Q: What chemical problem does this site on an ABM domain-containing protein from Chloroflexota pose for a nanobody?

A: It mixes helical surface bearing acidic side chains with a loop and strands offering hydrophobic ones. A binder must cover the greasy parts without stranding charges or backbone polar groups away from water. All structures and outcomes here are computed, and no experiment backs them.

Q: The target sequence is: MYASIRKYYIIPGTLEELLRRVQEGFVPLISQIPGFRAYYVLEVRNDEVLSISIFDTQAGAEESVRRSADWVAKYLDSFLQGLPEIIVGQVRVQSSRMSFQ

The starting nanobody is: QVQLVESGGGLVQAGASLRLSCAASGSISSSAIQLMGWYRQAPGKQRELVAAIGRSGRYKNYADSVKGRFTISRDRAKNMVYLQMNSLKPEDTAVYYCNFKILIGVRYEESWGQGTQVTVSS

In silico complex, binder last:
Amino acid sequence: MYASIRKYYIIPGTLEELLRRVQEGFVPLISQIPGFRAYYVLEVRNDEVLSISIFDTQAGAEESVRRSADWVAKYLDSFLQGLPEIIVGQVRVQSSRMSFQ
Amino acid sequence: QVQLVESGGGLVQAGASLRLSCAASGSISSSAIQLMGWYRQAPGKQRELVAAIGRSGRYKNYADSVKGRFTISRDRAKNMVYLQMNSLKPEDTAVYYCNFKILIGVRYEESWGQGTQVTVSS
Repeated sequence: MYASIRKYYIIPGTLEELLRRVQEGFVPLISQIPGFRAYYVLEVRNDEVLSISIFDTQAGAEESVRRSADWVAKYLDSFLQGLPEIIVGQVRVQSSRMSFQ
Repeated sequence: QVQLVESGGGLVQAGASLRLSCAASGSISSSAIQLMGWYRQAPGKQRELVAAIGRSGRYKNYADSVKGRFTISRDRAKNMVYLQMNSLKPEDTAVYYCNFKILIGVRYEESWGQGTQVTVSS
């Protein structure tokens, strides 16, 4: 199981529209990648957003990075400042509850 | 591999203009290129960012020393990037390097040109 973490720097004041576009446009796209498990977007600061994507395979996690870059460039480019930071890693320890779907 | 070739450098007087061009060869597609930029290095100094432009052309970043004088632009179809340099000053004298940041898998990889000399005389 693999996680893809992407940290974006955004123009302050654009967060709510960014989140709406992600929910409506990107979530359907990423959830169709084979091996998709979960996707989270965190508000870190008023100018920083972090996404976490969980996949069964390294190939799925890597596909998600490529798909994210394409989608973000097309639909969020005016909200972002520079390139996102990207980290992909193998999940070696995990625990979760099934209580919040 | 992507190979970058700069052109447009030369010797000019202060106040003149130059336009630098950078062409990519062997590229896969313009969608893999994430950031393009121009860096410069004067003798005895570290290489510094001059200007950068995002893959869509909307994100642009300039060093403070060139704001209002230099304009970065790109041709997405041809994987070309340009630097219009107006009101040149002697302190702009440097070797100018083109740089592309390309997303391969999950990593950014960089390509650098060989550099083009810009010399501004007073």

Numbering runs sequentially along each chain, without an antibody scheme. Every edit is to the binder's baseline, the best design so far. What does Tyr108Val do? This CDR3 tyrosine lies against target Leu83 and Ile86 and hydrogen-bonds to the target's Pro84 backbone.

A: It is predicted to be strongly deleterious, leaving no reliable binding mode. Valine probably lacks the reach to cover that patch, and it has no hydroxyl.

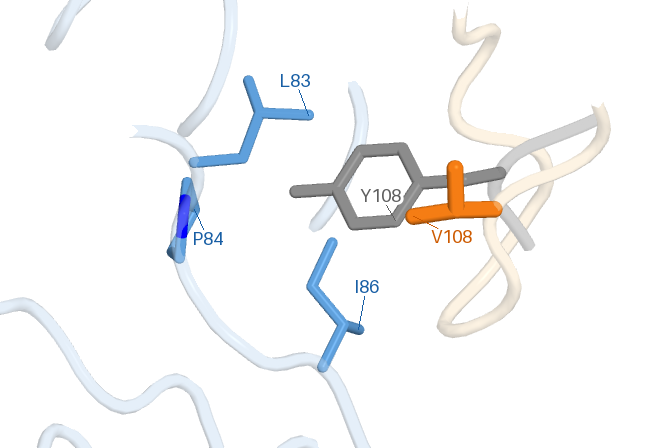
Tyr108Val is overlaid on the baseline pose near target Leu83, Pro84 and Ile86, with old side chain gray, new orange and target blue. Here and below, any dashes link polar atoms that lie close in one sampled model; the discussion ignores those that don't recur across predictions.

Q: What about Ser56Asn, in CDR2, where serine touches and hydrogen-bonds to target Asp77?

A: The prediction is neutral. Asparagine instead touches target Ala73 and bonds to its backbone, apparently an even trade.

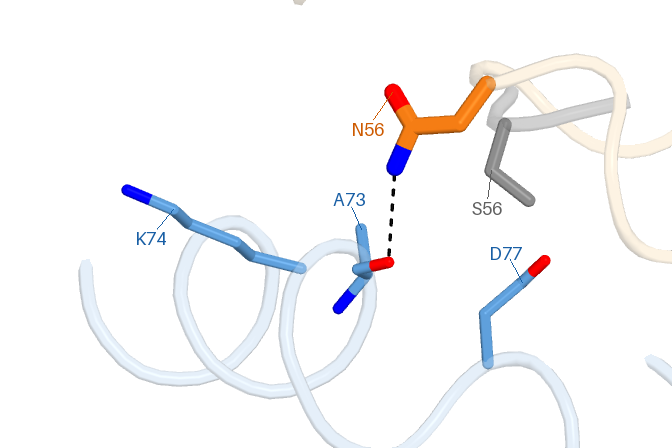
Ser56Asn is shown with target Ala73, Lys74 and Asp77.

Q: And Gln34Ile + Tyr108Ser? Gln34, in CDR1, shares target Leu83 with the tyrosine.

A: Together they are predicted to be strongly deleterious. The nanobody finds no dependable placement. Losing the ring could explain that, but the pair does not separate the edits.

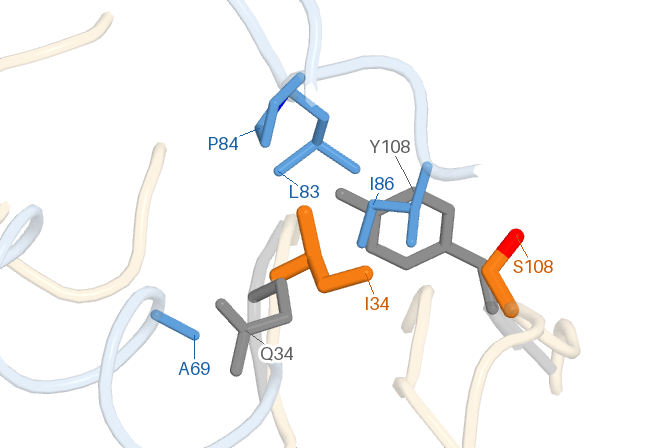
Gln34Ile + Tyr108Ser is overlaid on the baseline pose near target Ala69, Leu83, Pro84 and Ile86.

Q: How does Ser31Asp fare? This CDR1 serine only grazes target Asp70.

A: It is predicted to be neutral. Aspartate makes no lasting target contact, so the position seems peripheral.

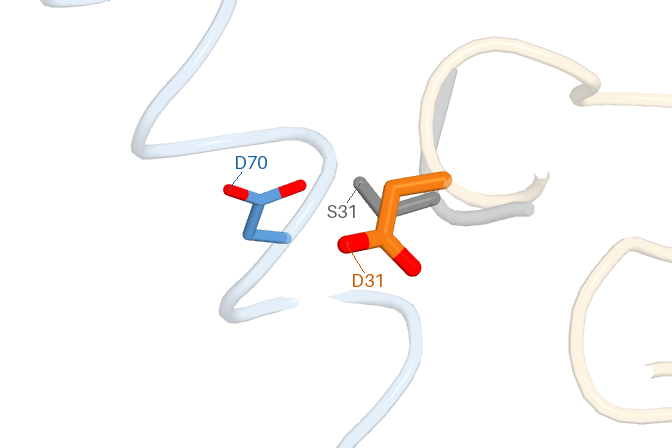
Ser31Asp is shown with target Asp70.

Q: Tyr108Arg puts a long, charged side chain where the ring meets target Leu83, Pro84 and Ile86. What happens?

A: A strongly deleterious effect is predicted, with no trustworthy complex. Arginine has reach and hydrogen-bond donors, but probably cannot replace a flat ring on a nonpolar surface.

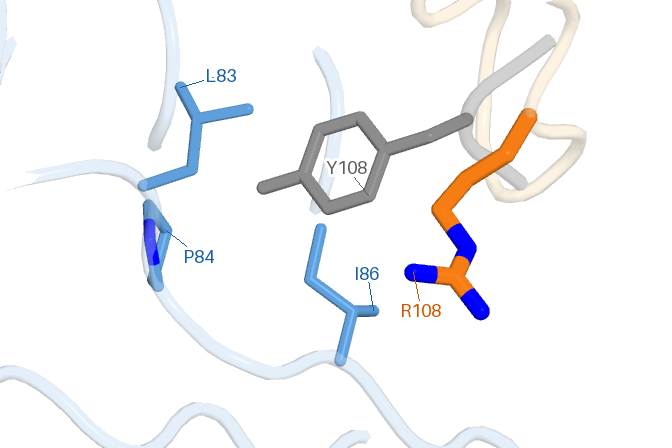
Tyr108Arg is overlaid on the baseline pose near target Leu83, Pro84 and Ile86.

Q: And Tyr108Ser alone, at that same patch?

A: This too is predicted to be strongly deleterious, with no settled pose, so it suffices to explain the earlier pair. A hydroxyl without the ring presumably neither covers the patch nor reaches the target backbone.

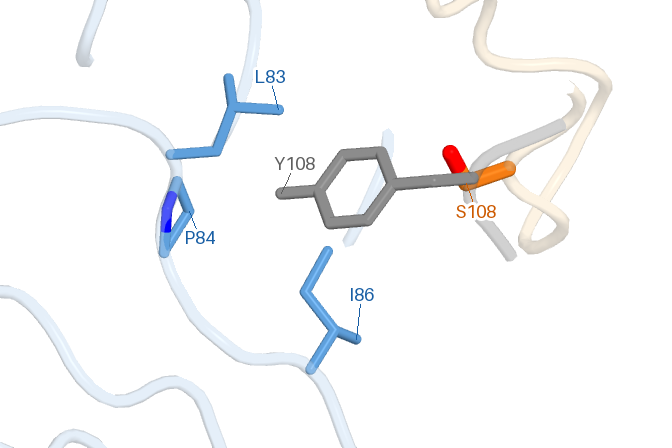
Tyr108Ser is overlaid on the baseline pose near target Leu83, Pro84 and Ile86.

Q: Ser56Gly removes the side chain that bonds to target Asp77. What follows?

A: It is predicted to be beneficial and becomes the baseline. Glycine only brushes target Ala73 and Asp77. Contacts do not explain the gain; extra backbone freedom may help CDR2 settle against the helix.

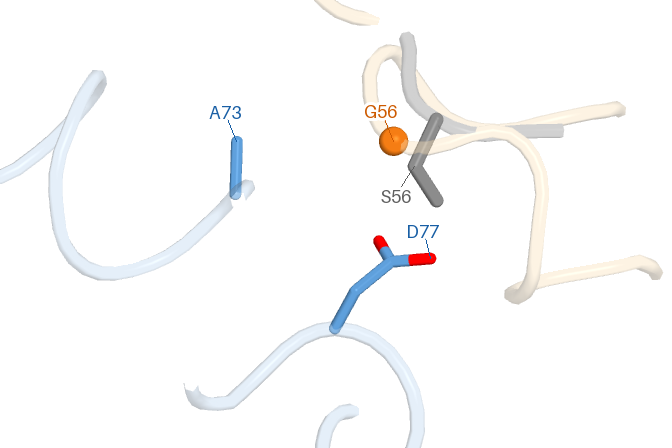
Ser56Gly is shown with target Ala73 and Asp77.

Q: What of Leu35Glu + Arg58Gly? Leu35, in CDR1, touches target Leu83, while Arg58, in CDR2, rests on target Asp77 and bonds to it through the backbone.

A: The pair is predicted to be beneficial, and both edits carry forward. Glu35 still touches target Leu83, and Gly58 keeps the backbone bond. Binder Tyr59 gains contact with target Leu80 and a bond to the Leu83 backbone, binder Tyr108 picks up target Pro84, and binder Gln34 leaves Leu83. The tyrosines seem better seated, though neither edit can take sole credit.

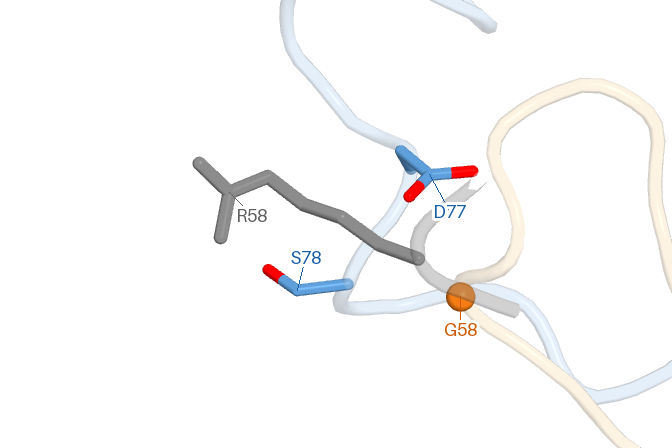
Arg58Gly is shown with target Asp77 and Ser78.

Q: Does Glu35Asp, shortening the side chain on target Leu83, matter?

A: It is predicted to be deleterious. Aspartate keeps that contact and binder Gln34 regains it, but binder Tyr108 loses target Pro84. With charge unchanged, the shorter reach is the likely cause.

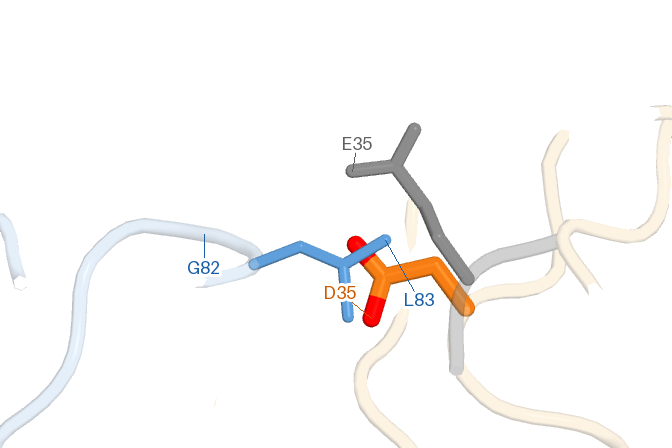
Glu35Asp is shown with target Gly82 and Leu83.

Q: What about Leu103Thr + Val106Ala in CDR3? Leucine covers target Val65 and Ile86, and valine meets target Glu62, Val65 and Val88.

A: The predicted effect is strongly deleterious. Thr103 hardly reaches target Ile86, and Ala106 retains only target Val88. Uncovering the target's Val65 may be the cost, but the edits are not separated.

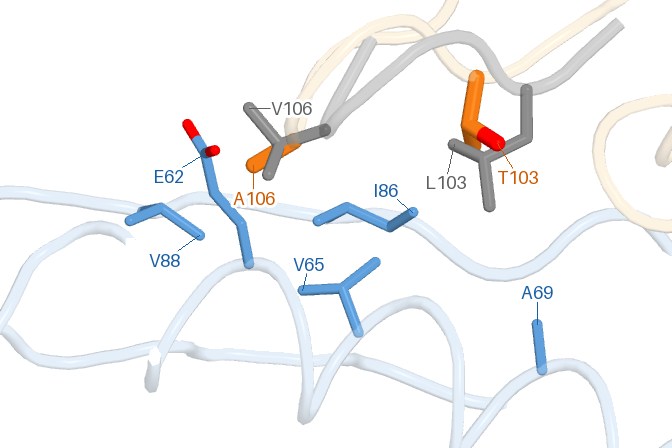
Leu103Thr + Val106Ala is shown with target Glu62, Val65, Ala69, Ile86 and Val88.

Q: And Gly56Pro, where glycine just skims target Asp77?

A: This candidate is predicted to be deleterious. Proline skims it too, and binder Tyr59 adds contact with target Leu83, but binder Arg55 loses its salt bridge to target Asp70. A stiffer backbone plausibly misplaces that neighboring arginine.

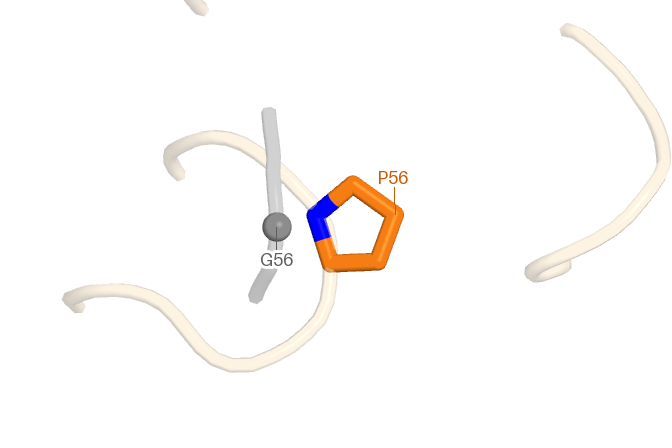
Gly56Pro is shown with the old binder overlaid on the new pose, and no target residue near enough to draw.

Q: Leu103Asp puts an acid where leucine meets target Val65 and Ile86. How does it do?

A: It is predicted to be strongly deleterious. Aspartate forms a salt bridge with target Arg6 but abandons both hydrophobic partners. Binder Val106 also loses target Val65, while binder Arg55 gains target Ala69. The ion pair apparently cannot repay the lost nonpolar cover.

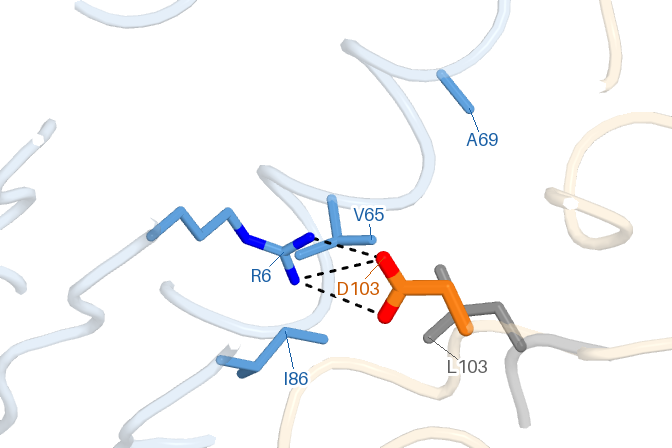
Leu103Asp is shown with target Arg6, Val65, Ala69 and Ile86.

Q: What about Gly56Lys + Gly57Asn? Both glycines lie at the fringe of target Asp77.

A: Jointly they are predicted to be deleterious. Lys56 touches target Ala73, Asn57 makes a backbone bond with target Asp77, and binder Tyr59 adds target Leu83. Those gains do not explain the result; the turn may need its glycine flexibility.

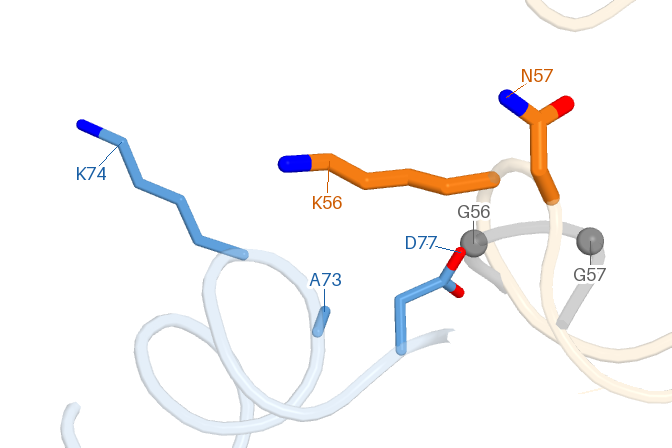
Gly56Lys + Gly57Asn is shown with target Ala73, Lys74 and Asp77.

Q: And Tyr59Leu? This CDR2 ring lies along target Leu80, Gln81 and Gly82 and bonds to the Leu83 backbone.

A: A deleterious outcome is predicted. Leucine keeps the three packing partners and adds a backbone bond with target Asp77, but the Leu83 bond goes. Binder Gln34 returns to target Leu83, and binder Tyr108 loses target Pro84. Hydrophobic bulk alone seems insufficient.

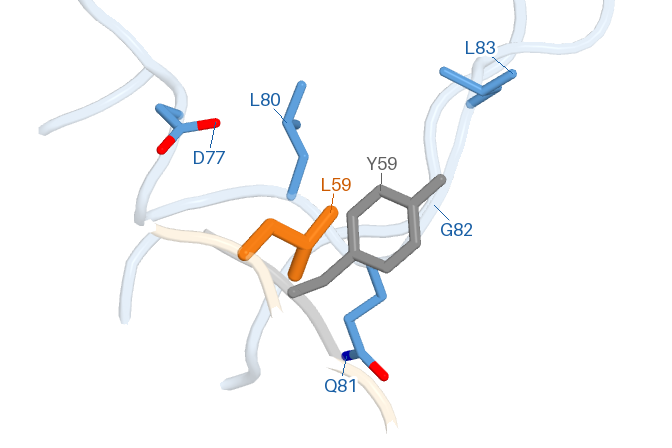
Tyr59Leu is shown with target Asp77, Leu80, Gln81, Gly82 and Leu83.

Q: Val106Gly removes the side chain meeting target Glu62, Val65 and Val88. What is the result?

A: The edit is predicted to be beneficial and joins the baseline. Glycine only grazes those residues and target Ile86, while binder Tyr59 gains packing on target Leu83. Perhaps CDR3 turns more easily, though the contacts say little. This also points to Leu103Thr as the likelier problem in the earlier pair.

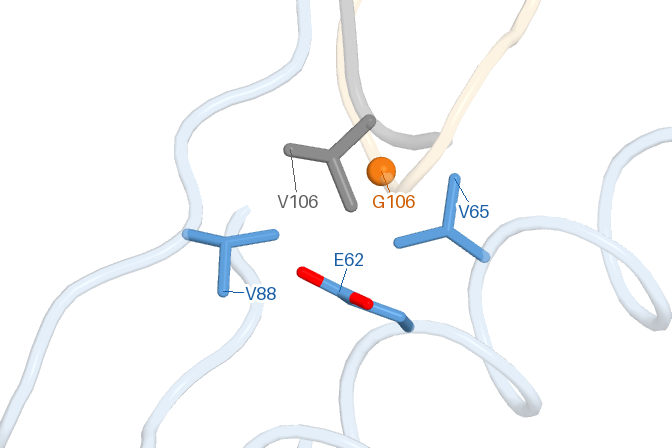
Val106Gly is shown with target Glu62, Val65 and Val88.

Q: What of Gly58His + Tyr59Asn? Glycine has a backbone bond with target Asp77, and tyrosine spans target Leu80 through Leu83.

A: They are predicted to be strongly deleterious. Both new residues bond with target Asp77, and Asn59 still follows target Leu80 to Gly82, bonding to the Gly82 backbone. But its hold on target Leu83 disappears, which may matter most, although histidine could contribute.

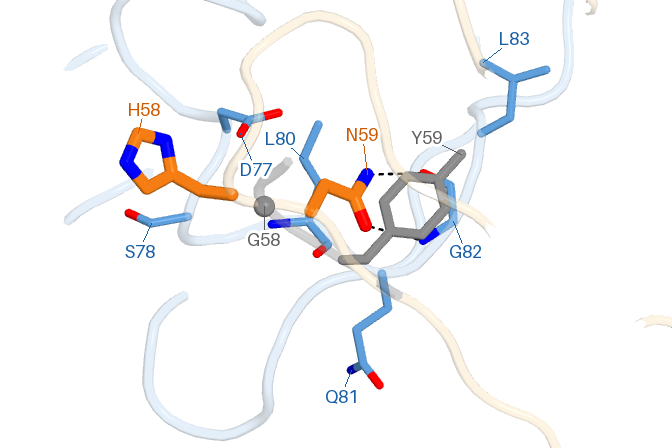
Gly58His + Tyr59Asn is shown with target Asp77, Ser78 and Leu80 through Leu83.

Q: Gly56Ser + Gly58Arg restores two starting residues where the glycines respectively graze and bond with target Asp77. How does that fare?

A: The reversal is predicted to be deleterious. Ser56 bonds to target Asp77, while Arg58 forms a salt bridge with it, touches target Ser78 and bonds to the target backbone at Asp77 and Leu80. Yet binder Tyr59 loses target Leu80 and both interactions with Leu83. The added polar contacts seem to come at the tyrosine's expense.

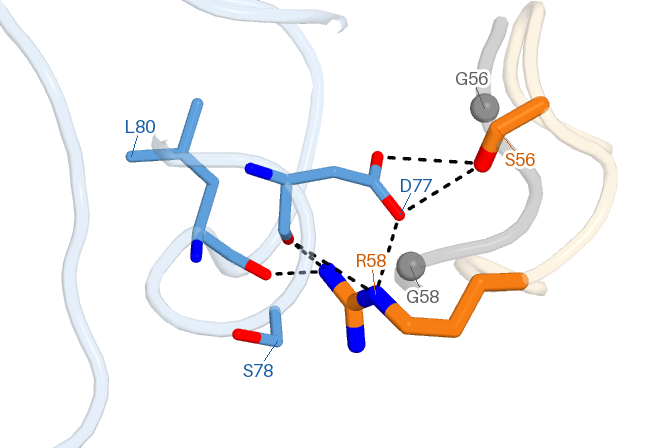
Gly56Ser + Gly58Arg is shown with target Asp77, Ser78 and Leu80.

Q: And Tyr59His + Tyr108Ile? The first ring covers target Leu80 through Leu83, the second target Leu83, Pro84 and Ile86, and each bonds to the target backbone.

A: This combination is predicted to be strongly deleterious, and no convincing complex forms. That fits the other replacements of Tyr108, but leaves histidine's share unknown.

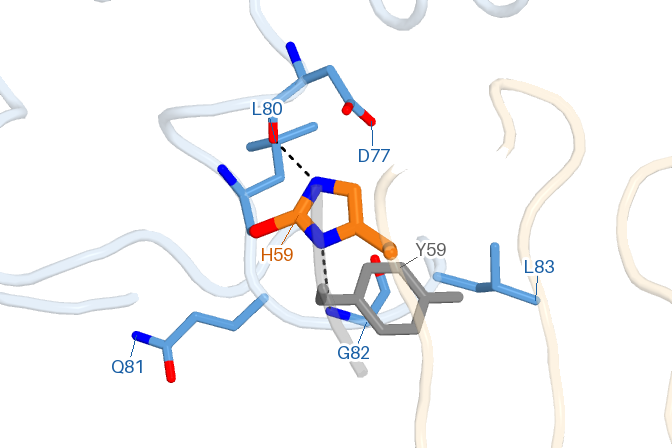
Tyr59His is shown with target Asp77 and Leu80 through Leu83.

Q: Which design is best overall?

A: The one carrying Leu35Glu + Ser56Gly + Arg58Gly + Val106Gly. Its predicted interface is confident and far better than the start's. Its sequence is: QVQLVESGGGLVQAGASLRLSCAASGSISSSAIQEMGWYRQAPGKQRELVAAIGRGGGYKNYADSVKGRFTISRDRAKNMVYLQMNSLKPEDTAVYYCNFKILIGGRYEESWGQGTQVTVSS

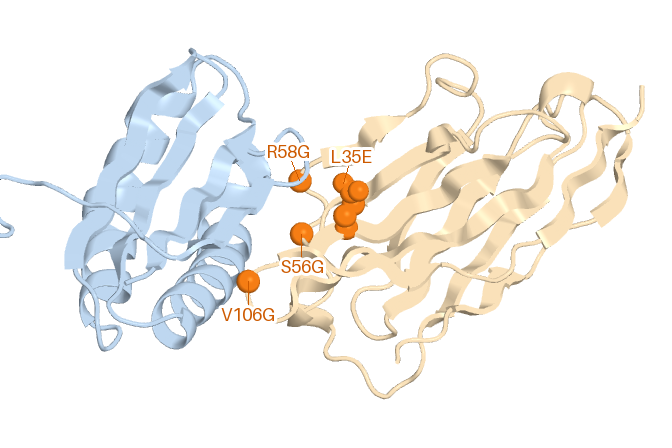
The final complex shows the target pale blue, the binder pale orange and side chains changed from the start as orange spheres.

Q: What does this target want from a binder?

A: The predictions favor tyrosines at binder positions 59 and 108, each packing around target Leu83 and hydrogen-bonding to the loop's backbone. They favor hydrophobic leucine at binder 103 against target Val65, and glutamate over aspartate at binder 35. Binder Arg55 pairs with target Asp70 and binder Lys101 touches target Leu83, though neither is varied.

Glycine is favored at binder positions 56 and 106, and at 58 in combination with Glu35, probably because it lets the main contacts settle. The predictions argue against replacing either tyrosine, putting a small polar or acidic residue at binder 103, stiffening the CDR2 turn, or adding bonds to target Asp77 at the cost of the hold on target Leu83.